# Nanobody variants against a putative monooxygenase

Target, a putative monooxygenase: MTYLLQVDFKMNGPFGDEMAEAFTDLAKSINEEDGFMWKVWTENPETNEAGGIYMFETKETAEKYLNMHSKRLSGFGVTDLNAKIFAINSKLTAINKGPIN

Starting nanobody (VHH): EVQLVESGGGVVQPGGSLRLSCAASGFTSIPLFMYWYRQAAGIERELIASITIVYVTNYVDSVKGRFTISRDNSENTMYLQMNSLRAEDTGLYYCTARKIKFDPEGSTSTDYWGQGTLVTVSS

Backbone model:
Amino acid sequence: MTYLLQVDFKMNGPFGDEMAEAFTDLAKSINEEDGFMWKVWTENPETNEAGGIYMFETKETAEKYLNMHSKRLSGFGVTDLNAKIFAINSKLTAINKGPIN
Amino acid sequence: EVQLVESGGGVVQPGGSLRLSCAASGFTSIPLFMYWYRQAAGIERELIASITIVYVTNYVDSVKGRFTISRDNSENTMYLQMNSLRAEDTGLYYCTARKIKFDPEGSTSTDYWGQGTLVTVSS
Repeated sequence: MTYLLQVDFKMNGPFGDEMAEAFTDLAKSINEEDGFMWKVWTENPETNEAGGIYMFETKETAEKYLNMHSKRLSGFGVTDLNAKIFAINSKLTAINKGPIN
Repeated sequence: EVQLVESGGGVVQPGGSLRLSCAASGFTSIPLFMYWYRQAAGIERELIASITIVYVTNYVDSVKGRFTISRDNSENTMYLQMNSLRAEDTGLYYCTARKIKFDPEGSTSTDYWGQGTLVTVSS
């Protein structure tokens, strides 16, 4: 059963192309994490928030990543970290063609 | 090849201002952390200001309210605006950048240093 990790936090920047340039190496490293399937990088410069939606193969790999990554984000200076891990409802997700594989 | 080049140092009277620049080149990605250090004659280097990739800043008490660190990631340049300069601000000012290599088992950091730019505050 796959698990979704959703993360958001306060960040004054960078956003858009500047965010992509700043975090290219981090993005590449995530492909090597245990159980990692895919990530959507999210941002809202109107509210000064950034984050991501991740899919992991198991709850354990999502929890492992979150524990490490939350410490890393604190080291960058981000605050107000909000993170949740959800199981996927496969039947409903398939009806809407959500990316569960 | 990674290089950090400081500029903007010089001689200034007390109460004056200077703006230091640190141009970074040769990095494959923007450094996550950048720092200004200073070294007065006969004294160990002192960290005076820092800025992260997400623009979070910190200062030592002796420069708070007088110095402002900033960075322009599009030009890969860091700045230190120094106002209300005092004789004790005299010294060699160094730019530092910290590169982090991300690995699944942990992170490795490497620090790069510039050659320094001299600031002299004299009456």

The site combines target helices bearing Phe23, Asp25, Arg72 and Phe76 with loops around Met11 and Gly77. The binder's CDR1 touches target Asp25 and Phe76, CDR2 covers the nonpolar patch around Met11, Phe23 and Phe76, and CDR3 reaches Leu26 and Arg72. Numbering is sequential along each chain and follows no antibody scheme.

All structures and changes in binding here are computed, not measured. Each variant is built on and compared with the current lead, initially the starting nanobody.

## Tyrosine in place of Phe102, arginine in place of Pro104

Predicted binding is about the same, and the current lead stays. Tyr102 keeps phenylalanine's contacts with target Asp25, Leu26, Ser29 and Arg72, suggesting either ring fits. Arg104 adds a hydrogen bond to the target's Glu32 backbone and a salt bridge to its Asp34, without net benefit.

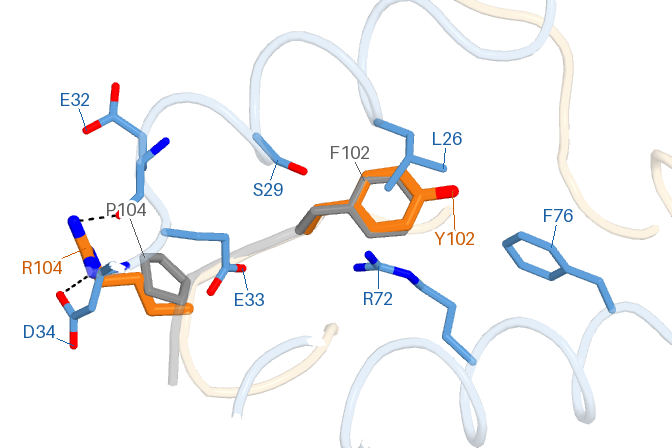
Tyr102 and Arg104 near target Leu26, Asp34 and Arg72, with old side chains gray, new ones orange and target residues blue. These views use one predicted model apiece and draw its polar contacts as dashes; some don't hold up in repeat predictions, and the text doesn't count them.

## Tyrosine in place of Ile53, asparagine in place of Val54

This variant is far inferior by the score. Ile53 normally rests against target Ala22 and Phe23, and Val54 against target Met11, Phe76 and Val78. Added bulk and polarity may suit this greasy patch poorly, but the variant cannot be placed reliably.

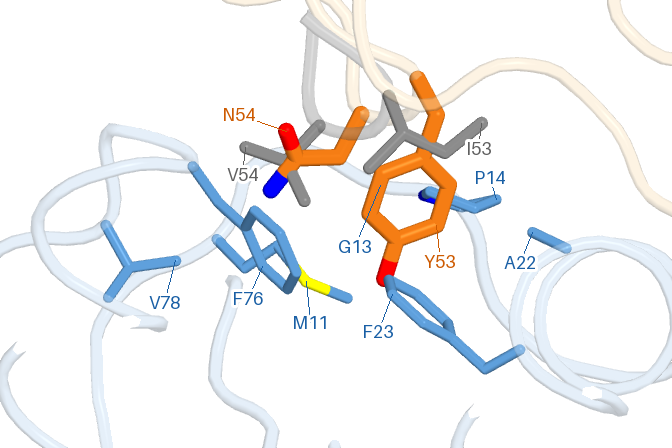
Tyr53 and Asn54 overlaid on the earlier pose, near target Met11, Phe23 and Phe76.

## Serine in place of Asp103, aspartate in place of Ser107

Predicted binding is much stronger, and this becomes the current lead. Neither original residue touches the target consistently. Ser103 only grazes target Glu33, whereas Asp107 forms a salt bridge with target Arg72. That charge pair is the likelier cause, although this variant does not separate the replacements.

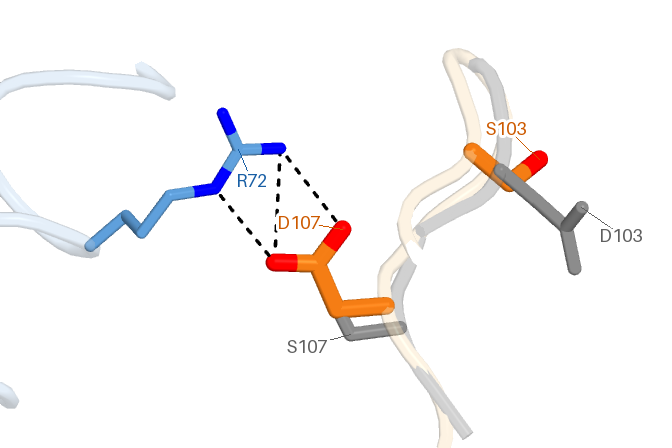
Asp107 and Ser103 with target Arg72.

## Arginine in place of Val54, lysine in place of Tyr55, glutamine in place of Val56

Together these make predicted binding much weaker. Arg54 keeps target Met11 and hydrogen-bonds to the Lys10 backbone, but leaves Phe76 and Val78. Lys55 loses tyrosine's contacts with target Gly13, Pro14 and Glu18, and Gln56 merely brushes the surface. Binder Thr52 also releases target Phe76, suggesting wider disruption of CDR2.

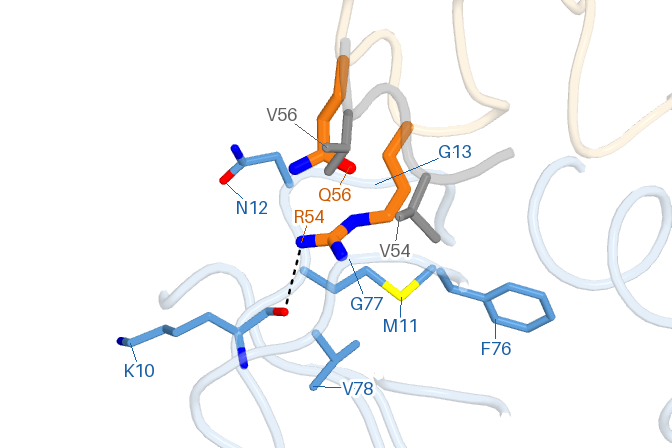
Arg54 and Gln56 near target Lys10, Met11 and Phe76.

## Serine in place of Ile30, asparagine in place of Phe33, glycine in place of Tyr55

The score hardly moves, so none is kept. Ser30 trades contact with target Glu21 for a hydrogen bond to Asp25. Asn33 swaps packing against target Gly75 and Phe76 for a bond to the Gly75 backbone. Gly55 makes no lasting contact. The new hydrogen bonds may offset the lost packing.

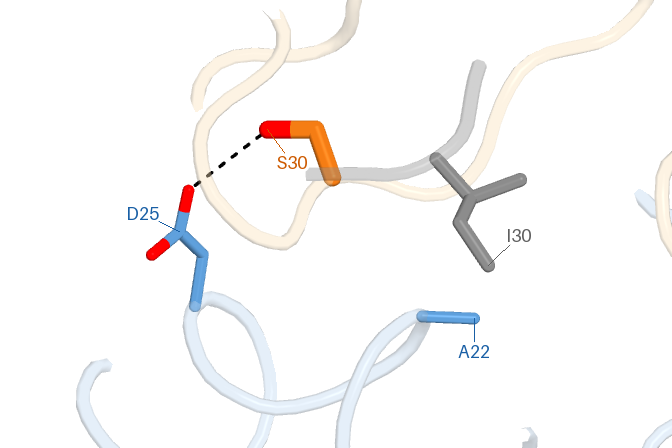
Ser30 near target Ala22 and Asp25, with the old binder overlaid on the new pose.

## Arginine in place of Ser29, valine in place of Ile30, leucine in place of Val54

This variant is superior by the score, and all three replacements carry forward. Arg29 turns a hydrogen bond with target Asp25 into a salt bridge, though it nears the target's positive Lys28. Val30 loses touch with target Glu21. The longer Leu54 holds target Met11 and Phe76 while exchanging Val78 for Phe23. Charge pairing or nonpolar fit could explain the gain.

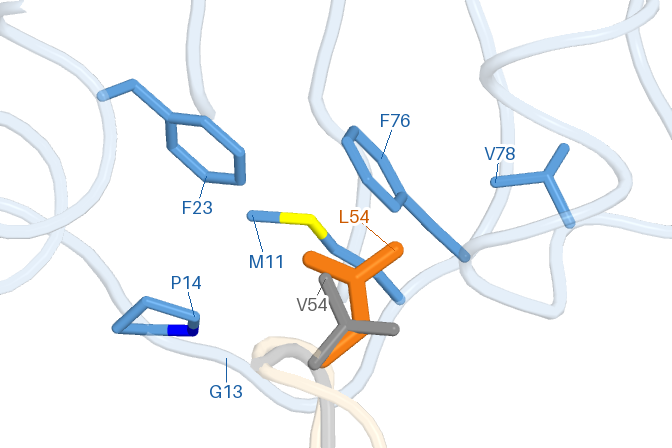
Leu54 among target Met11, Phe23 and Phe76.

## Aspartate in place of Phe102

Predicted binding is far weaker, and no dependable pose emerges. The original ring lies against target Asp25, Leu26, Arg72 and Phe76. A short carboxylate probably cannot fill that space and may be repelled by target Asp25.

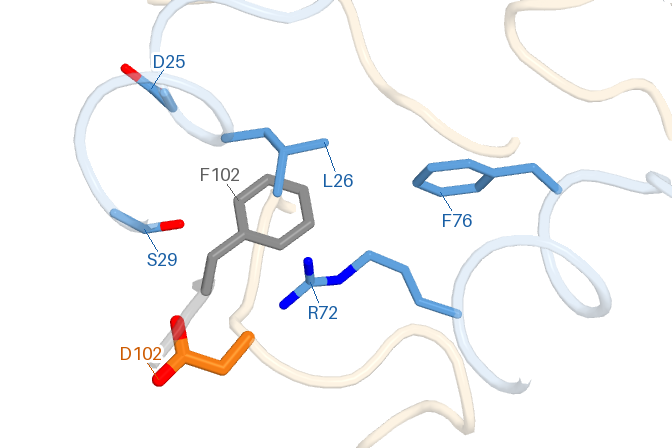
Asp102 overlaid on the earlier pose, near target Asp25, Leu26 and Arg72.

## Aspartate in place of Leu32

Stronger predicted binding makes this the current lead. Asp32 touches target Phe76 as leucine does, so its own contacts do not explain the result. The effect may be indirect: binder Ile53 gains contact with target Phe76, and binder Arg29 no longer sits near target Lys28.

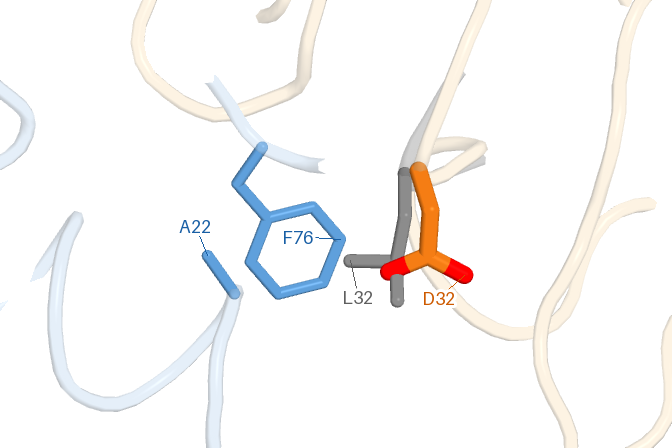
Asp32 beside target Ala22 and Phe76.

## Tyrosine in place of Asp32, valine in place of Leu54, serine in place of Val56

The variant scores about level with the current lead, which stays. Tyr32 adds contact with target Phe23 and a hydrogen bond to the Ala22 backbone. Val54 gives up target Phe23, Ser56 retains target Gly77, and binder Tyr55 loses its bond to target Glu18. Gains and losses plausibly cancel.

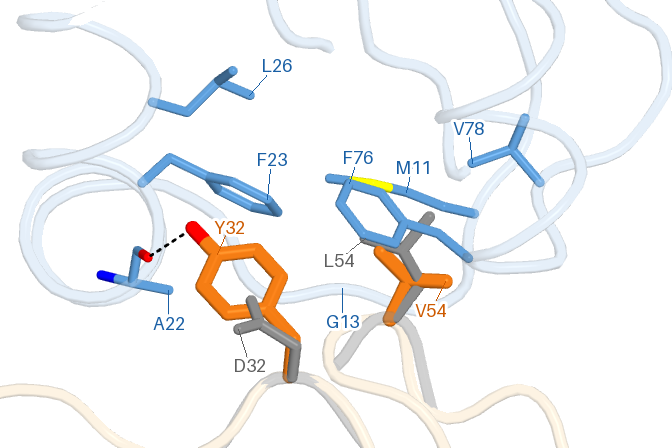
Val54 and Tyr32 near target Ala22, Phe23 and Phe76.

## Arginine in place of Phe102

By the score, this replacement is far inferior. Arg102 pairs with target Glu33 and touches Met68, but abandons the ring's contacts and brings positive charge near target Arg72. Binder Asp107 also loses its salt bridge to that arginine. The new charge pair apparently cannot repay these losses.

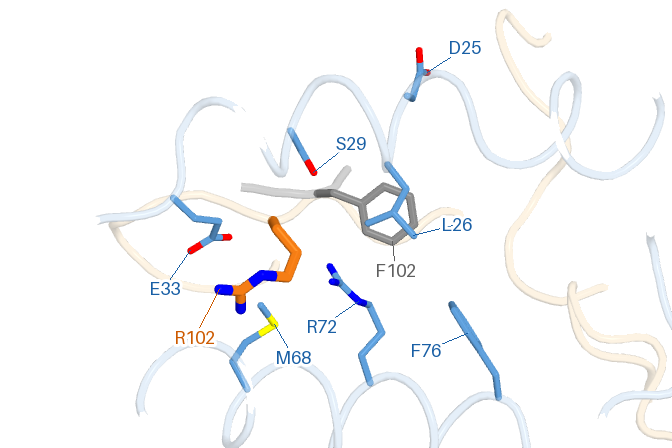
Arg102 near target Glu33, Met68 and Arg72.

## Lysine in place of Leu54, tyrosine in place of Pro104

Predicted binding weakens sharply, leaving no trustworthy pose. In the current lead, Leu54 sits on the nonpolar patch and Pro104 against target Glu32 and Glu33. Burying lysine's charge could be costly, though the bulky tyrosine may contribute too.

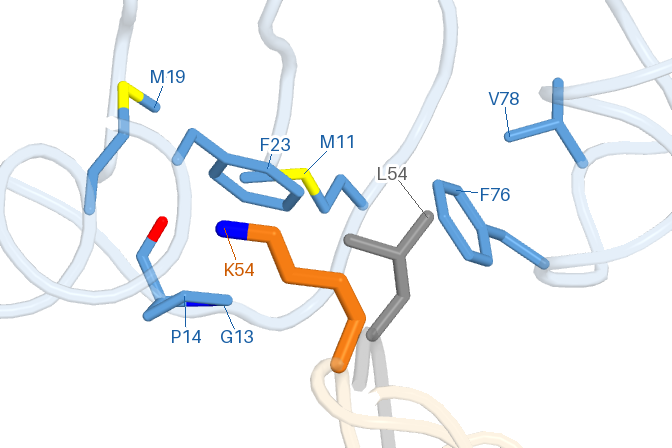
Lys54 overlaid on the earlier pose, near target Met11, Phe23 and Phe76.

## Threonine in place of both Leu54 and Phe102

The pair is far inferior by the score. Thr54 keeps target Met11 and bonds to the Phe76 backbone, but stops packing against both aromatic residues. Thr102 keeps target Leu26 and Arg72 and bonds to target Ser29, while losing Asp25 and Phe76. Small polar groups seem poor substitutes for broad nonpolar contact here.

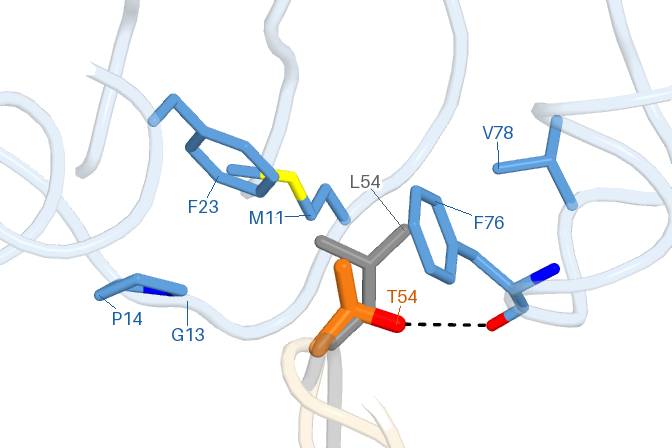
Thr54 near target Met11, Phe23 and Phe76.

## Proline in place of Arg29, glutamate in place of Tyr55

Binding is predicted to be weaker. Pro29 touches target Glu21 and Ala22 but cannot form the salt bridge to Asp25. Glu55 puts negative charge beside target Glu18, formerly tyrosine's hydrogen-bond partner. Either change could be responsible.

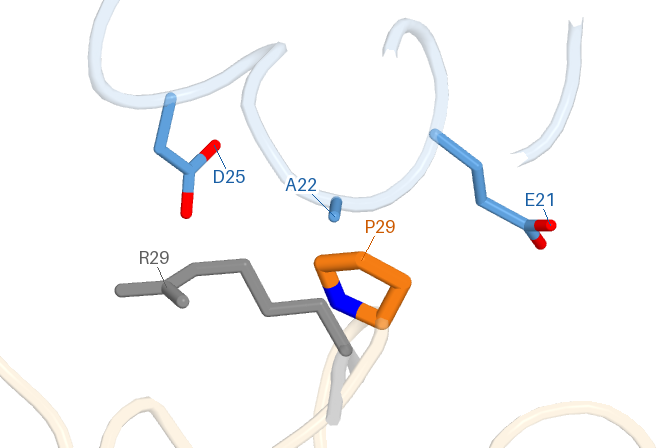
Pro29 near target Glu21, Ala22 and Asp25.

## Valine in place of Arg29, leucine in place of Tyr55, glutamine in place of Val56

This combination gives much weaker predicted binding. Val29 touches target Ala22 instead of pairing with Asp25, although binder Lys99 takes up that pairing. Leu55 meets target Asn12 and Gly13 but loses Pro14 and Glu18, while Gln56 stays on target Gly77. The contacts do not fully explain so large a drop.

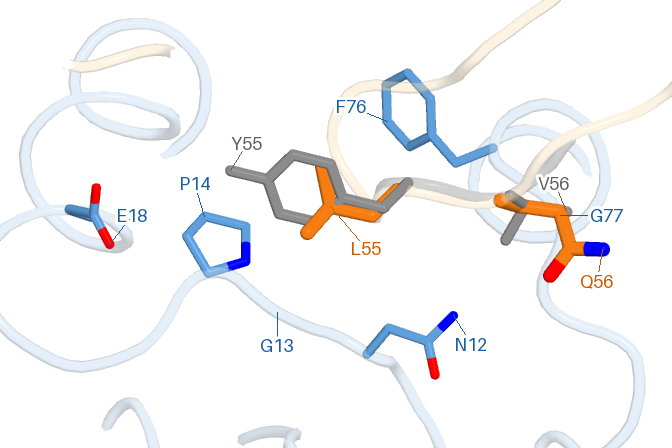
Leu55 and Gln56 near target Asn12, Gly13 and Gly77.

## Serine in place of Arg29, alanine in place of Pro104

Predicted binding is essentially unchanged, and neither replacement is kept. Ser29 still engages target Asp25, through a hydrogen bond rather than a salt bridge. Ala104 keeps target Glu33 but loses Glu32. Neither arginine nor proline appears essential.

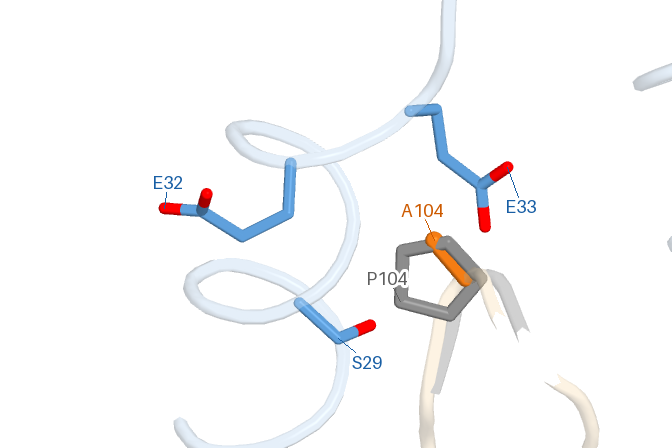
Ala104 near target Glu32 and Glu33.

## Glutamate in place of Pro104, asparagine in place of Asp107

The result is far inferior by the score. Glu104 leaves target Glu32 and Glu33 for a salt bridge with Lys64, while neutral Asn107 loses target Arg72. Binder Arg29 also loses its salt bridge to target Asp25, suggesting that the disturbance spreads beyond CDR3.

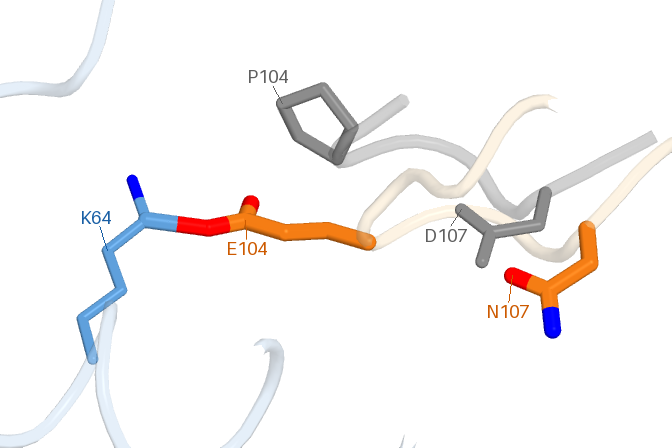
Glu104 and Asn107 with target Lys64, the old binder overlaid on the new pose.

## Arginine in place of Asp107

Reversing this charge makes predicted binding much weaker. The salt bridge to target Arg72 disappears, and Arg107 finds no stable partner. This lone replacement supports the inference that negative charge matters here.

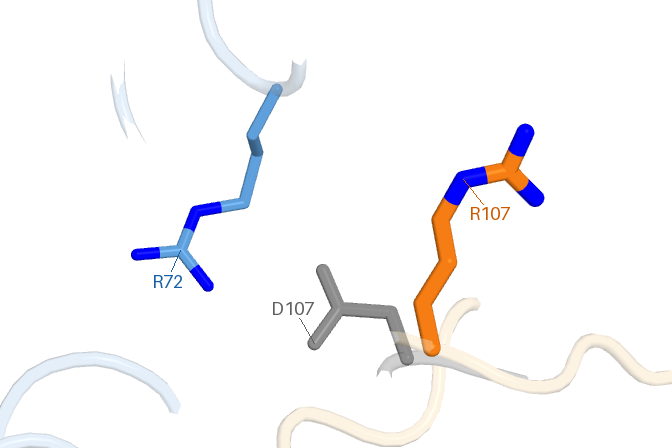
Arg107 with target Arg72.

## The design with Arg29, Val30, Asp32, Leu54, Ser103 and Asp107

The best design overall: EVQLVESGGGVVQPGGSLRLSCAASGFTRVPDFMYWYRQAAGIERELIASITILYVTNYVDSVKGRFTISRDNSENTMYLQMNSLRAEDTGLYYCTARKIKFSPEGDTSTDYWGQGTLVTVSS

Its predicted binding is much stronger than the starting nanobody's, and its interface is modelled with confidence.

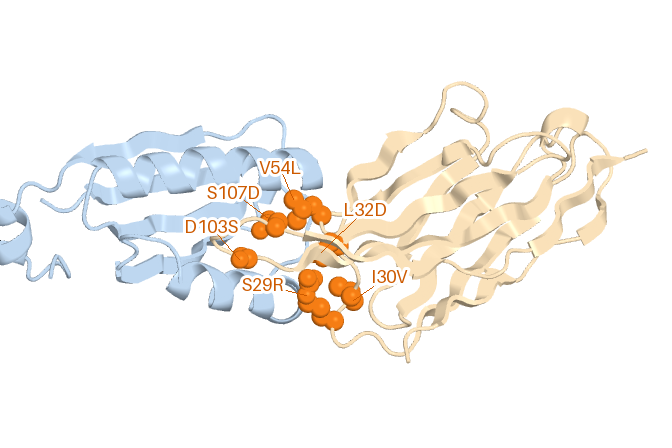
The final complex, target pale blue and binder pale orange, with side chains that differ from the start as orange spheres.

## What this target wants from a binder

The predictions favor an aromatic ring at binder position 102, against target Leu26 and Arg72, and aspartate at 107 to pair with that arginine. They also favor aliphatic residues at 53 and 54 over target Met11, Phe23 and Phe76, though neither position changes alone. Arginine or serine at 29 suits target Asp25. Aspartate is preferred to leucine at 32 for unclear reasons, and Tyr55 can be spared in at least one combination.

The predictions argue against charge at 102, loss of the acid at 107, and polar or charged residues at 54. New salt bridges elsewhere do not rescue variants that give up these central contacts.